Nanobody design against a Lentilactobacillus NAD(P)H-dependent oxidoreductase

Target oxidoreductase sequence: MKTILIFDHPYTLAASHNQPHFRSYSAAVAQKVIDHLHQKNINVDIIDLHQDKFDPVMHAEDLNNWRTKRSLNSQVDHYFNQLLQADQIIFVFPIWWELMPAMTKGFIDKVLSVNYSAMNDRASGNTK

Starting nanobody (VHH), numbered sequentially rather than by an antibody scheme: QVQLVESGGGLVQPGGSLRLSCVASGFTDLNGPFNWFRQAPGKEREFVAGVRGRYQSEYYADSVKGRFTVSRDDAKNTVYLQMNSLKPEDTGVYYCKRLDDYWFEFLWGQGTQVTVSS

Predicted starting complex, target first:
Amino acid sequence: MKTILIFDHPYTLAASHNQPHFRSYSAAVAQKVIDHLHQKNINVDIIDLHQDKFDPVMHAEDLNNWRTKRSLNSQVDHYFNQLLQADQIIFVFPIWWELMPAMTKGFIDKVLSVNYSAMNDRASGNTK
Amino acid sequence: QVQLVESGGGLVQPGGSLRLSCVASGFTDLNGPFNWFRQAPGKEREFVAGVRGRYQSEYYADSVKGRFTVSRDDAKNTVYLQMNSLKPEDTGVYYCKRLDDYWFEFLWGQGTQVTVSS
Repeated sequence: MKTILIFDHPYTLAASHNQPHFRSYSAAVAQKVIDHLHQKNINVDIIDLHQDKFDPVMHAEDLNNWRTKRSLNSQVDHYFNQLLQADQIIFVFPIWWELMPAMTKGFIDKVLSVNYSAMNDRASGNTK
Repeated sequence: QVQLVESGGGLVQPGGSLRLSCVASGFTDLNGPFNWFRQAPGKEREFVAGVRGRYQSEYYADSVKGRFTVSRDDAKNTVYLQMNSLKPEDTGVYYCKRLDDYWFEFLWGQGTQVTVSS
């Protein structure tokens, strides 16, 4: 069994020790999840969106690539290929104003292609 | 309660065809990726074919390109794998994997056996 853990916090999972202390509750939660999975002999791969400098924005070129059925970019393709190998996905992120952070939302939109359908060409002028 | 059920497997001669179905029960729409995987005895599960999302392109493992085609019937909440020009190396249990876009979790079927034997 293989789990992908998607981590989203500006301080990253490996909080810096060279600045005023940057504590992250999300990093503590993520570490507990990782430790629990390791105790159960479950493989876990980590995607740290801030560490990877993931671009959460759906640019006009991304929409054009989607409309013409081309891949968005190599980073998105790499993430999607990791998910193909996974049995489980876990998201760890802080709640920003009762919503998920922008990077997590962008990951869902661009890599999973789920919310793009809900946001869709219809929101840009279609009636569907 | 929410489950995927594969069907359409069986025994077929090399060069034959099969069409696999994966029916989702307990939901009306899935917009995320769906994928077909297969597992031969003693081997790891491998990707076969899929669609990244409802409006996204199809993609195929190199070993099946030109022989297999994915499709969907949204009215029946069903996805298909059309398998043509089957080879003994295509033998295995075929699994449907879909993303539940409400709970953001992967759903797996229990599999359907495909046997290609001369």

All structures and binding outcomes here are computed, and none has been checked by experiment.

The first candidate is p.Asn31Trp/p.Lys97Phe. The binder's Asn31 (CDR1) rests against target Ser117, and Lys97 (CDR3) hydrogen-bonds to the backbone of target Leu83, Leu84 and Ala86. Against the starting sequence, it likely loses heavily on binding. No reliable pose emerges. Lysine suits the exposed carbonyls at a helix end, and phenylalanine cannot bond to them, though the bulky Trp31 may also contribute.

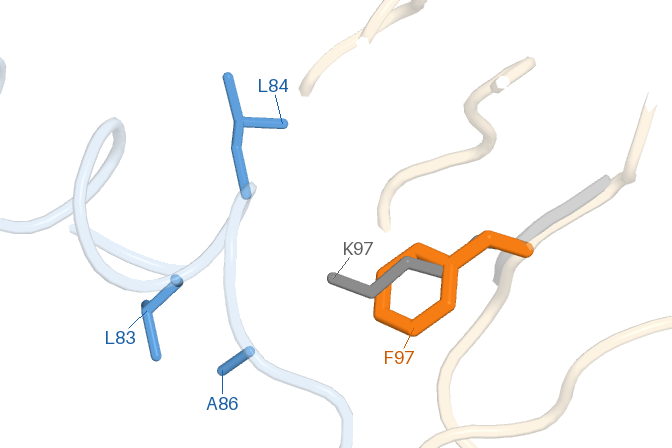
The p.Lys97Phe swap overlaid on the parent pose near target Leu83, Leu84 and Ala86, with the old side chain gray, the new one orange and target residues blue. Only one of the repeated predictions is pictured each time, with dashes for its possible hydrogen bonds; the description keeps to bonds found in a majority of the models.

In p.Pro33Thr/p.Phe106Val, the binder gives up a CDR1 proline touching target Phe80 and a CDR3 ring lying across target Leu83 and Ala86 through Ile89. The pair is predicted to weaken binding greatly. The complex cannot be placed with confidence. Valine probably covers too little of that patch, and threonine may loosen CDR1.

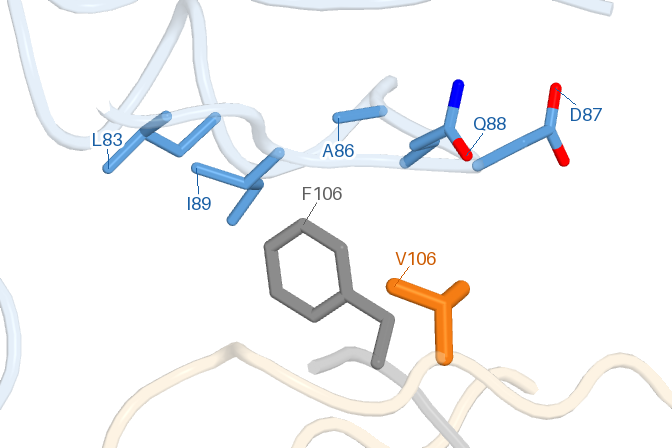
The p.Phe106Val swap beside target Leu83 and Ala86 through Ile89.

Candidate p.Asn35Arg/p.Ser57Asp/p.Leu99Glu alters three loops. Asn35 (CDR1) touches target Leu84, Ser57 (CDR2) bonds to the backbone of target Lys69, and Leu99 (CDR3) meets target Leu112. The binding outlook is likely strongly negative. There is no dependable pose, plausibly because two of the new charges face leucines.

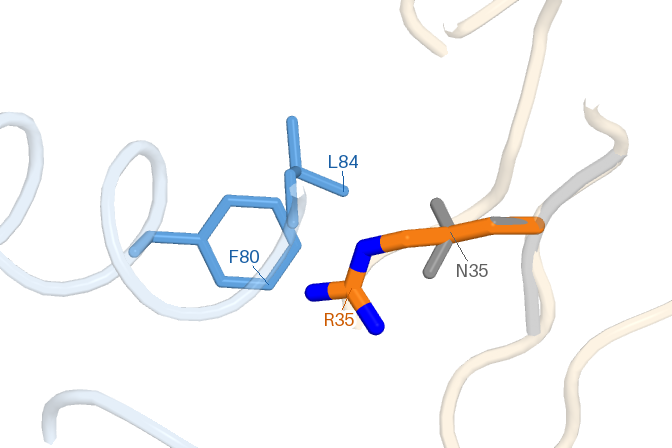
The p.Asn35Arg swap overlaid on the parent pose near target Phe80 and Leu84.

Candidate p.Tyr55Glu/p.Gln56Val replaces two CDR2 residues that lean on target Trp66, with Tyr55 also reaching target Ser117. Against the parent sequence, it likely loses by a wide margin. No convincing complex forms. An acid and a short branched side chain may sit poorly against the tryptophan, but their effects cannot be separated.

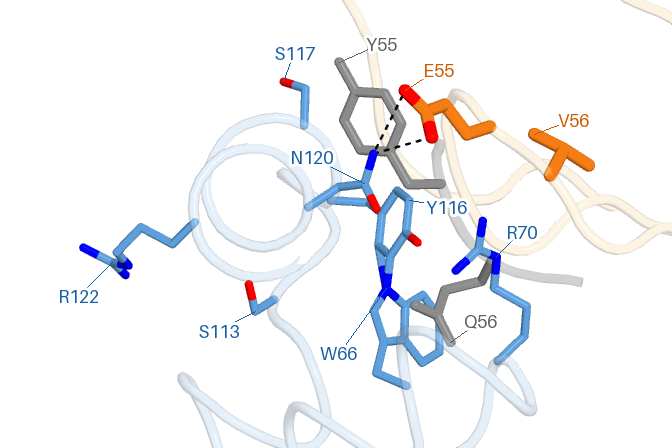
The p.Tyr55Glu/p.Gln56Val swaps with target residues including Trp66 and Ser117.

Candidate p.Tyr102Glu/p.Trp103Thr/p.Phe104Trp rewrites three CDR3 aromatics, of which only Phe104 has a steady contact, with target Ile108. It is predicted to strengthen binding and becomes the parent sequence. The pose shifts, and Trp104 nestles against target Ile89, Phe91, Ile108 and Leu112. Binder residues 104 and 106 now form backbone hydrogen bonds with target Ile89 and Asp87, while framework Arg45 loses its salt bridge to Asp87. Glu102 and Thr103 make no steady contact. The larger ring plausibly fills this hydrophobic patch better, although it is never tested alone.

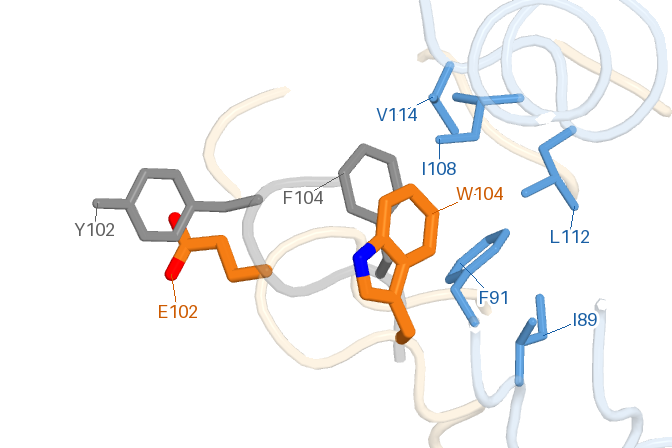
The p.Phe104Trp and p.Tyr102Glu swaps with target Ile89, Phe91, Ile108, Leu112 and Val114.

Candidate p.Leu99Trp/p.Trp104Asp/p.Phe106Gln changes that new tryptophan, along with Leu99, which touches target Ile89 and Leu112, and Phe106, which covers target Ala86, Asp87 and Ile89. Its binding outlook is likely very poor. No trustworthy pose remains. Polar replacements for both rings probably strip away the hydrophobic core of the interface, and Trp99 may crowd it.

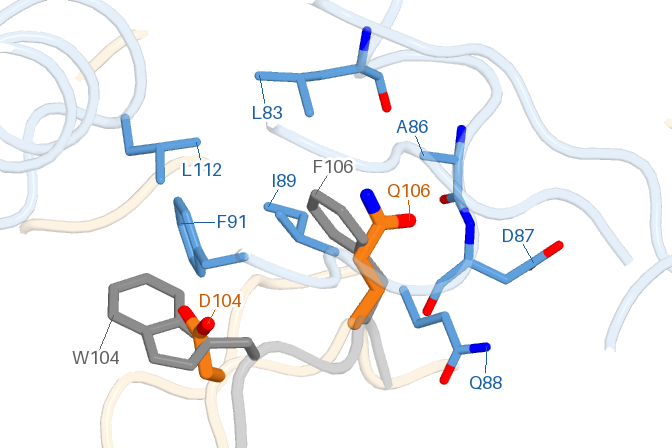
The p.Trp104Asp/p.Phe106Gln swaps overlaid on the parent pose near target Asp87, Ile89, Phe91 and Leu112.

In p.Tyr55Arg/p.Glu105Arg, the outgoing Tyr55 rests on target Tyr116, and Glu105 (CDR3) only grazes target Asp87 and Gln88. Against the parent sequence, this likely wins on binding, and both swaps carry forward. Arg105 settles against Gln88, while Arg55 merely brushes target Trp66, Lys69 and Asn120. Removing a negative charge near Asp87 is a reasonable explanation.

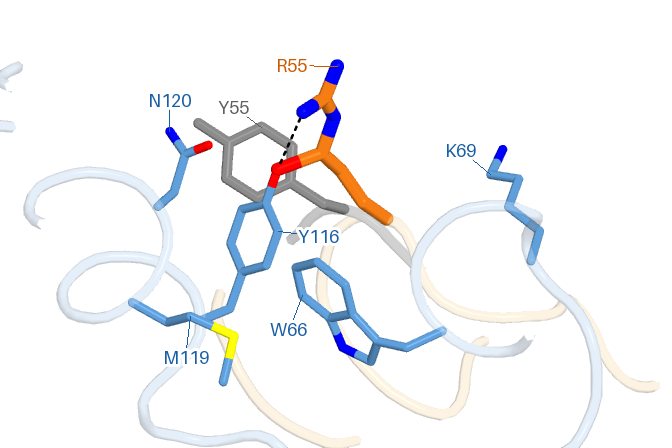
The p.Tyr55Arg swap with target residues including Trp66, Lys69, Tyr116 and Asn120.

Candidate p.Pro33Met/p.Arg55Tyr replaces the proline on target Phe80 and returns the loosely engaged Arg55 to tyrosine. Binding is predicted to stay about the same, so the parent sequence stands. Met33 reaches target Phe80 and Leu83, and Tyr55 hydrogen-bonds to target Asn120, but binder Gln56 loses a bond to target Trp66. The tie hints that Arg105 mattered more than Arg55 in the previous gain, though Met33 clouds the comparison.

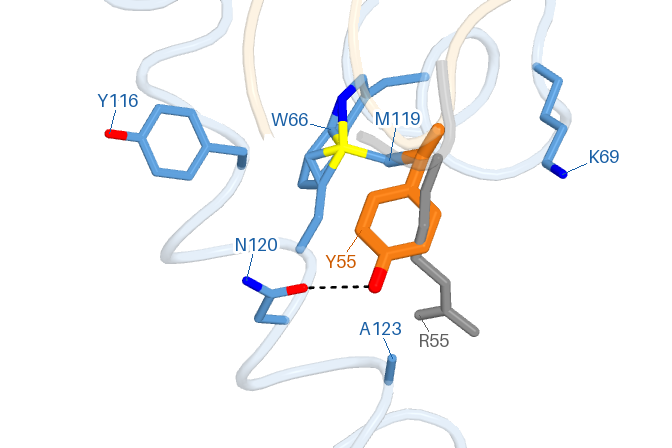
The p.Arg55Tyr swap with target residues including Trp66, Lys69 and Asn120.

Candidate p.Arg55Gly/p.Ser57Leu removes the same arginine and enlarges Ser57, which touches target Lys69. The binding outlook is likely neutral, and neither swap is kept. Leu57 lies along target Lys69 and Arg70, Gly55 skims Lys69, and the bond from binder Gln56 to target Trp66 again disappears. In this pose, position 55 seems to need no large side chain, unless the leucine compensates.

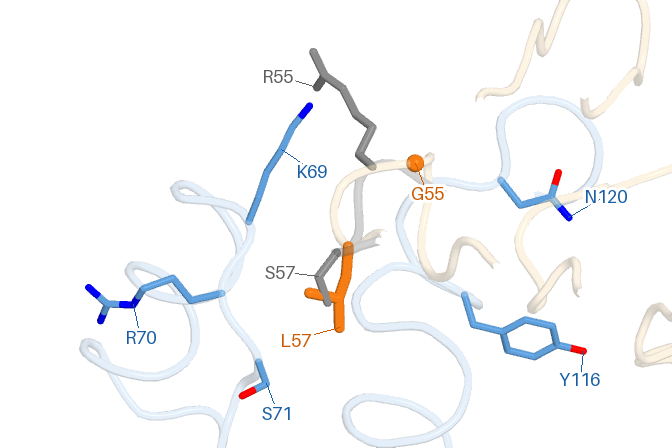
The p.Arg55Gly/p.Ser57Leu swaps with target residues including Lys69, Arg70 and Ser71.

In p.Arg54Met/p.Asp101Phe, the outgoing Arg54 (CDR2) has no steady partner, and Asp101 (CDR3) touches target Val114. Against the parent sequence, it likely loses on binding. Phe101 keeps Val114 and adds packing and a backbone hydrogen bond with target Tyr116. Met54 grazes target Trp66 and Ser113, and binder Pro33 leaves target Phe80. These contacts do not clearly explain the loss.

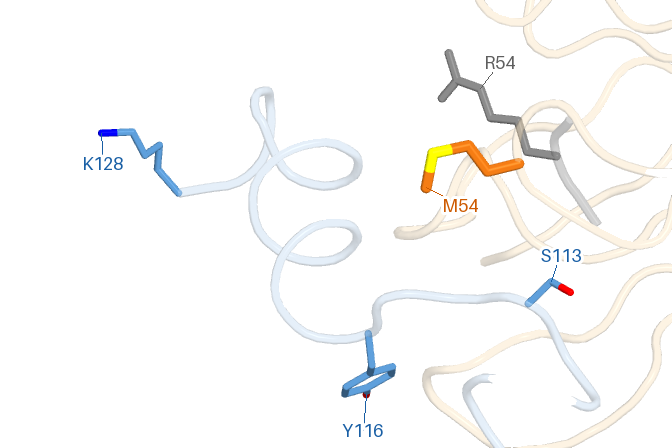
The p.Arg54Met swap with target Ser113, Tyr116 and Lys128.

Candidate p.Arg52Val/p.Asp101Ala removes two charges. Arg52 (CDR2) forms a salt bridge with target Asp77 and lies against target Phe80, while Asp101 touches target Val114. The pair is predicted to strengthen binding and becomes the parent sequence. The salt bridge goes, but Val52 and Ala101 keep the hydrophobic contacts. Binder Asn35 and Phe47 close in on Phe80 as Pro33 leaves it, and Ser57 bonds to the backbone of target Arg70. Smaller nonpolar side chains may let the surfaces fit more closely, though neither swap can be credited alone.

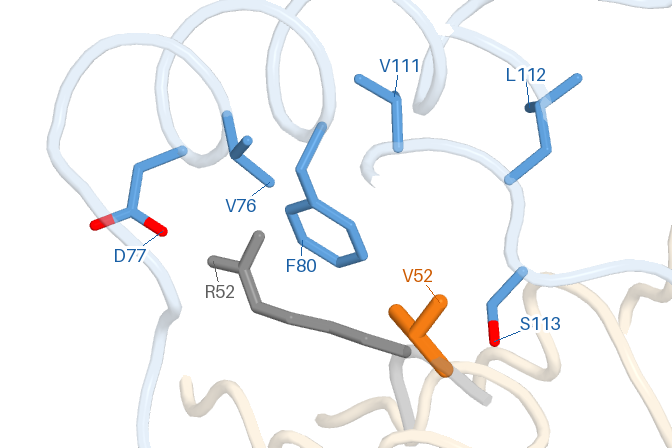
The p.Arg52Val swap with target residues including Asp77 and Phe80.

In p.Gln56Asp/p.Arg105Asn, the outgoing Gln56 rests on target Lys69, and Arg105 now hydrogen-bonds to target Gln88. The binding outlook is likely sharply negative. Neither replacement holds a steady contact, and the pose shifts, breaking the backbone bond between binder Gly32 and target Ser113. The shorter side chains probably cannot reach their partners, even with an acid offered to the lysine.

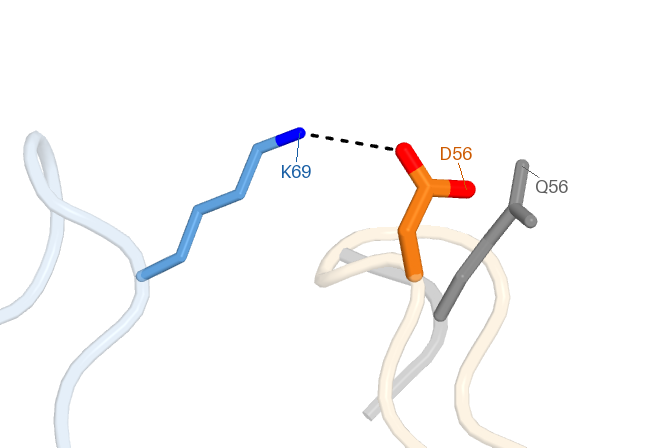
The p.Gln56Asp swap near target Lys69, with the parent binder overlaid on the new pose.

Candidate p.Gly32Ala/p.Gly53Val/p.Trp104Glu alters two glycines at target Ser113, with Gly32 (CDR1) backbone-bonded to it and Gly53 (CDR2) just brushing it. It also replaces the tryptophan on target Ile89, Phe91 and Leu112. Against the parent sequence, it likely loses badly. No credible pose is found. As with Asp104, an acid in the hydrophobic patch is a likely cause, though the glycine swaps may also strain their loops.

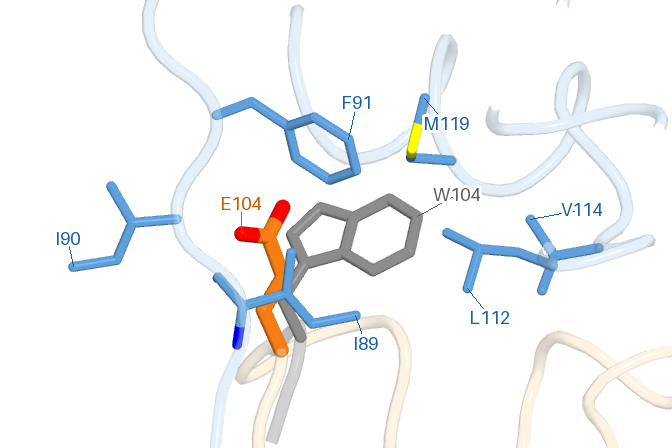
The p.Trp104Glu swap overlaid on the parent pose near target residues including Ile89, Phe91 and Leu112.

Candidate p.Gly32Asn/p.Arg54Tyr/p.Ser57Tyr changes the same Gly32, an Arg54 lightly touching target Ser113 and Asn115, and the Ser57 bonded to target Arg70. It is predicted to weaken binding substantially. In a shifted pose, Tyr57 spreads over target Lys69, Arg70 and Ser71, but Asn32 and Tyr54 have no steady partners, and binder Asn35 and Phe47 leave target Phe80. Position 32 may have no room for a side chain.

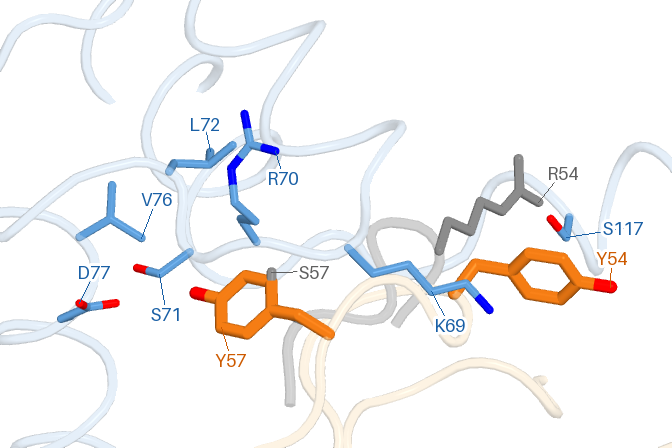
The p.Ser57Tyr and p.Arg54Tyr swaps with target residues including Lys69, Arg70 and Ser71.

Candidate p.Gly32Glu/p.Gly53Tyr/p.Arg55Thr replaces both glycines near target Ser113, plus Arg55, which in this parent lies against target Trp66, Leu72 and Ser113 and bonds to the backbone of target Lys110. The binding outlook is likely far worse. The pose moves, leaving Glu32 on target Tyr116, Thr55 on target Arg70 and Tyr53 without a steady contact. Every candidate replacing Gly32 fares poorly, which suggests a need for glycine, although each carries other swaps.

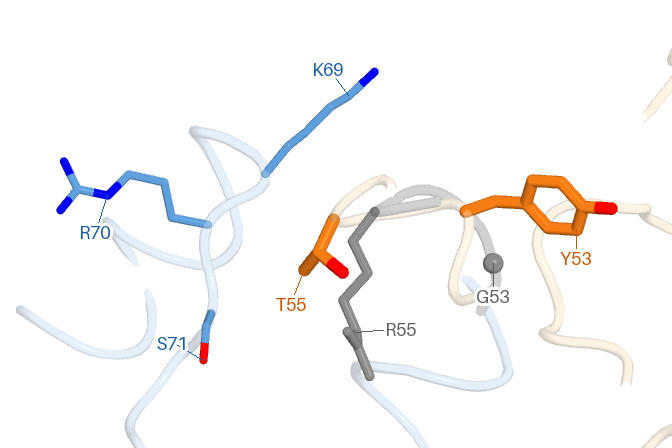
The p.Arg55Thr and p.Gly53Tyr swaps near target Lys69, Arg70 and Ser71, with the parent binder overlaid on the new pose.

The best design is the p.Arg52Val/p.Asp101Ala candidate, which also inherits p.Tyr55Arg/p.Tyr102Glu/p.Trp103Thr/p.Phe104Trp/p.Glu105Arg. It is predicted to bind far better than the start, with moderate confidence in the modelled interface.

Final sequence: QVQLVESGGGLVQPGGSLRLSCVASGFTDLNGPFNWFRQAPGKEREFVAGVVGRRQSEYYADSVKGRFTVSRDDAKNTVYLQMNSLKPEDTGVYYCKRLDAETWRFLWGQGTQVTVSS

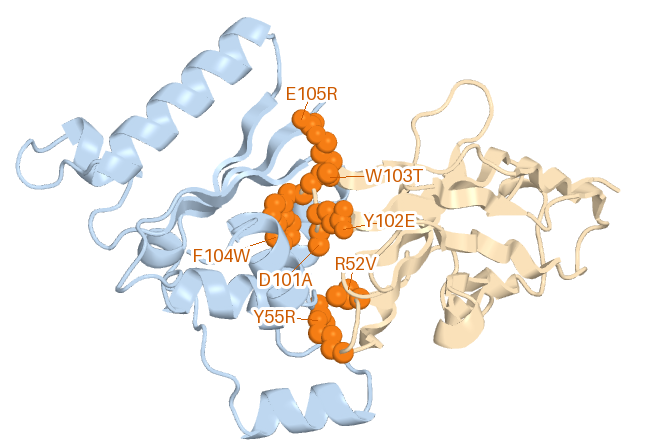
The final complex, with the target pale blue, the binder pale orange and side chains that differ from the start shown as orange spheres.

The predictions favor a hydrophobic CDR3, with Trp104, Leu99 and Phe106 gathered around target Ile89, Phe91 and Leu112, and backbone bonds to target Asp87 and Ile89. Around that core they favor long basic side chains, with Lys97 at the backbone of target Leu84 and Ala86 and Arg105 at target Gln88. In the final model, binder Glu102 also pairs with target Arg122.

Elsewhere, they favor small nonpolar residues at binder positions 52 and 101, facing target Phe80 and Val114, with binder Asn35, Phe37, Phe47 and Tyr59 covering the helix that bears Phe80 and Leu84. Glycine is preferred at 32 and 53, beside target Ser113. Position 55 looks tolerant in an earlier pose but is well engaged as arginine in the final one. The swaps to avoid, all judged in combination, are charges facing the hydrophobic patches, loss of the rings at 104 and 106, shorter side chains at 56 and 105, and added bulk at the two glycines.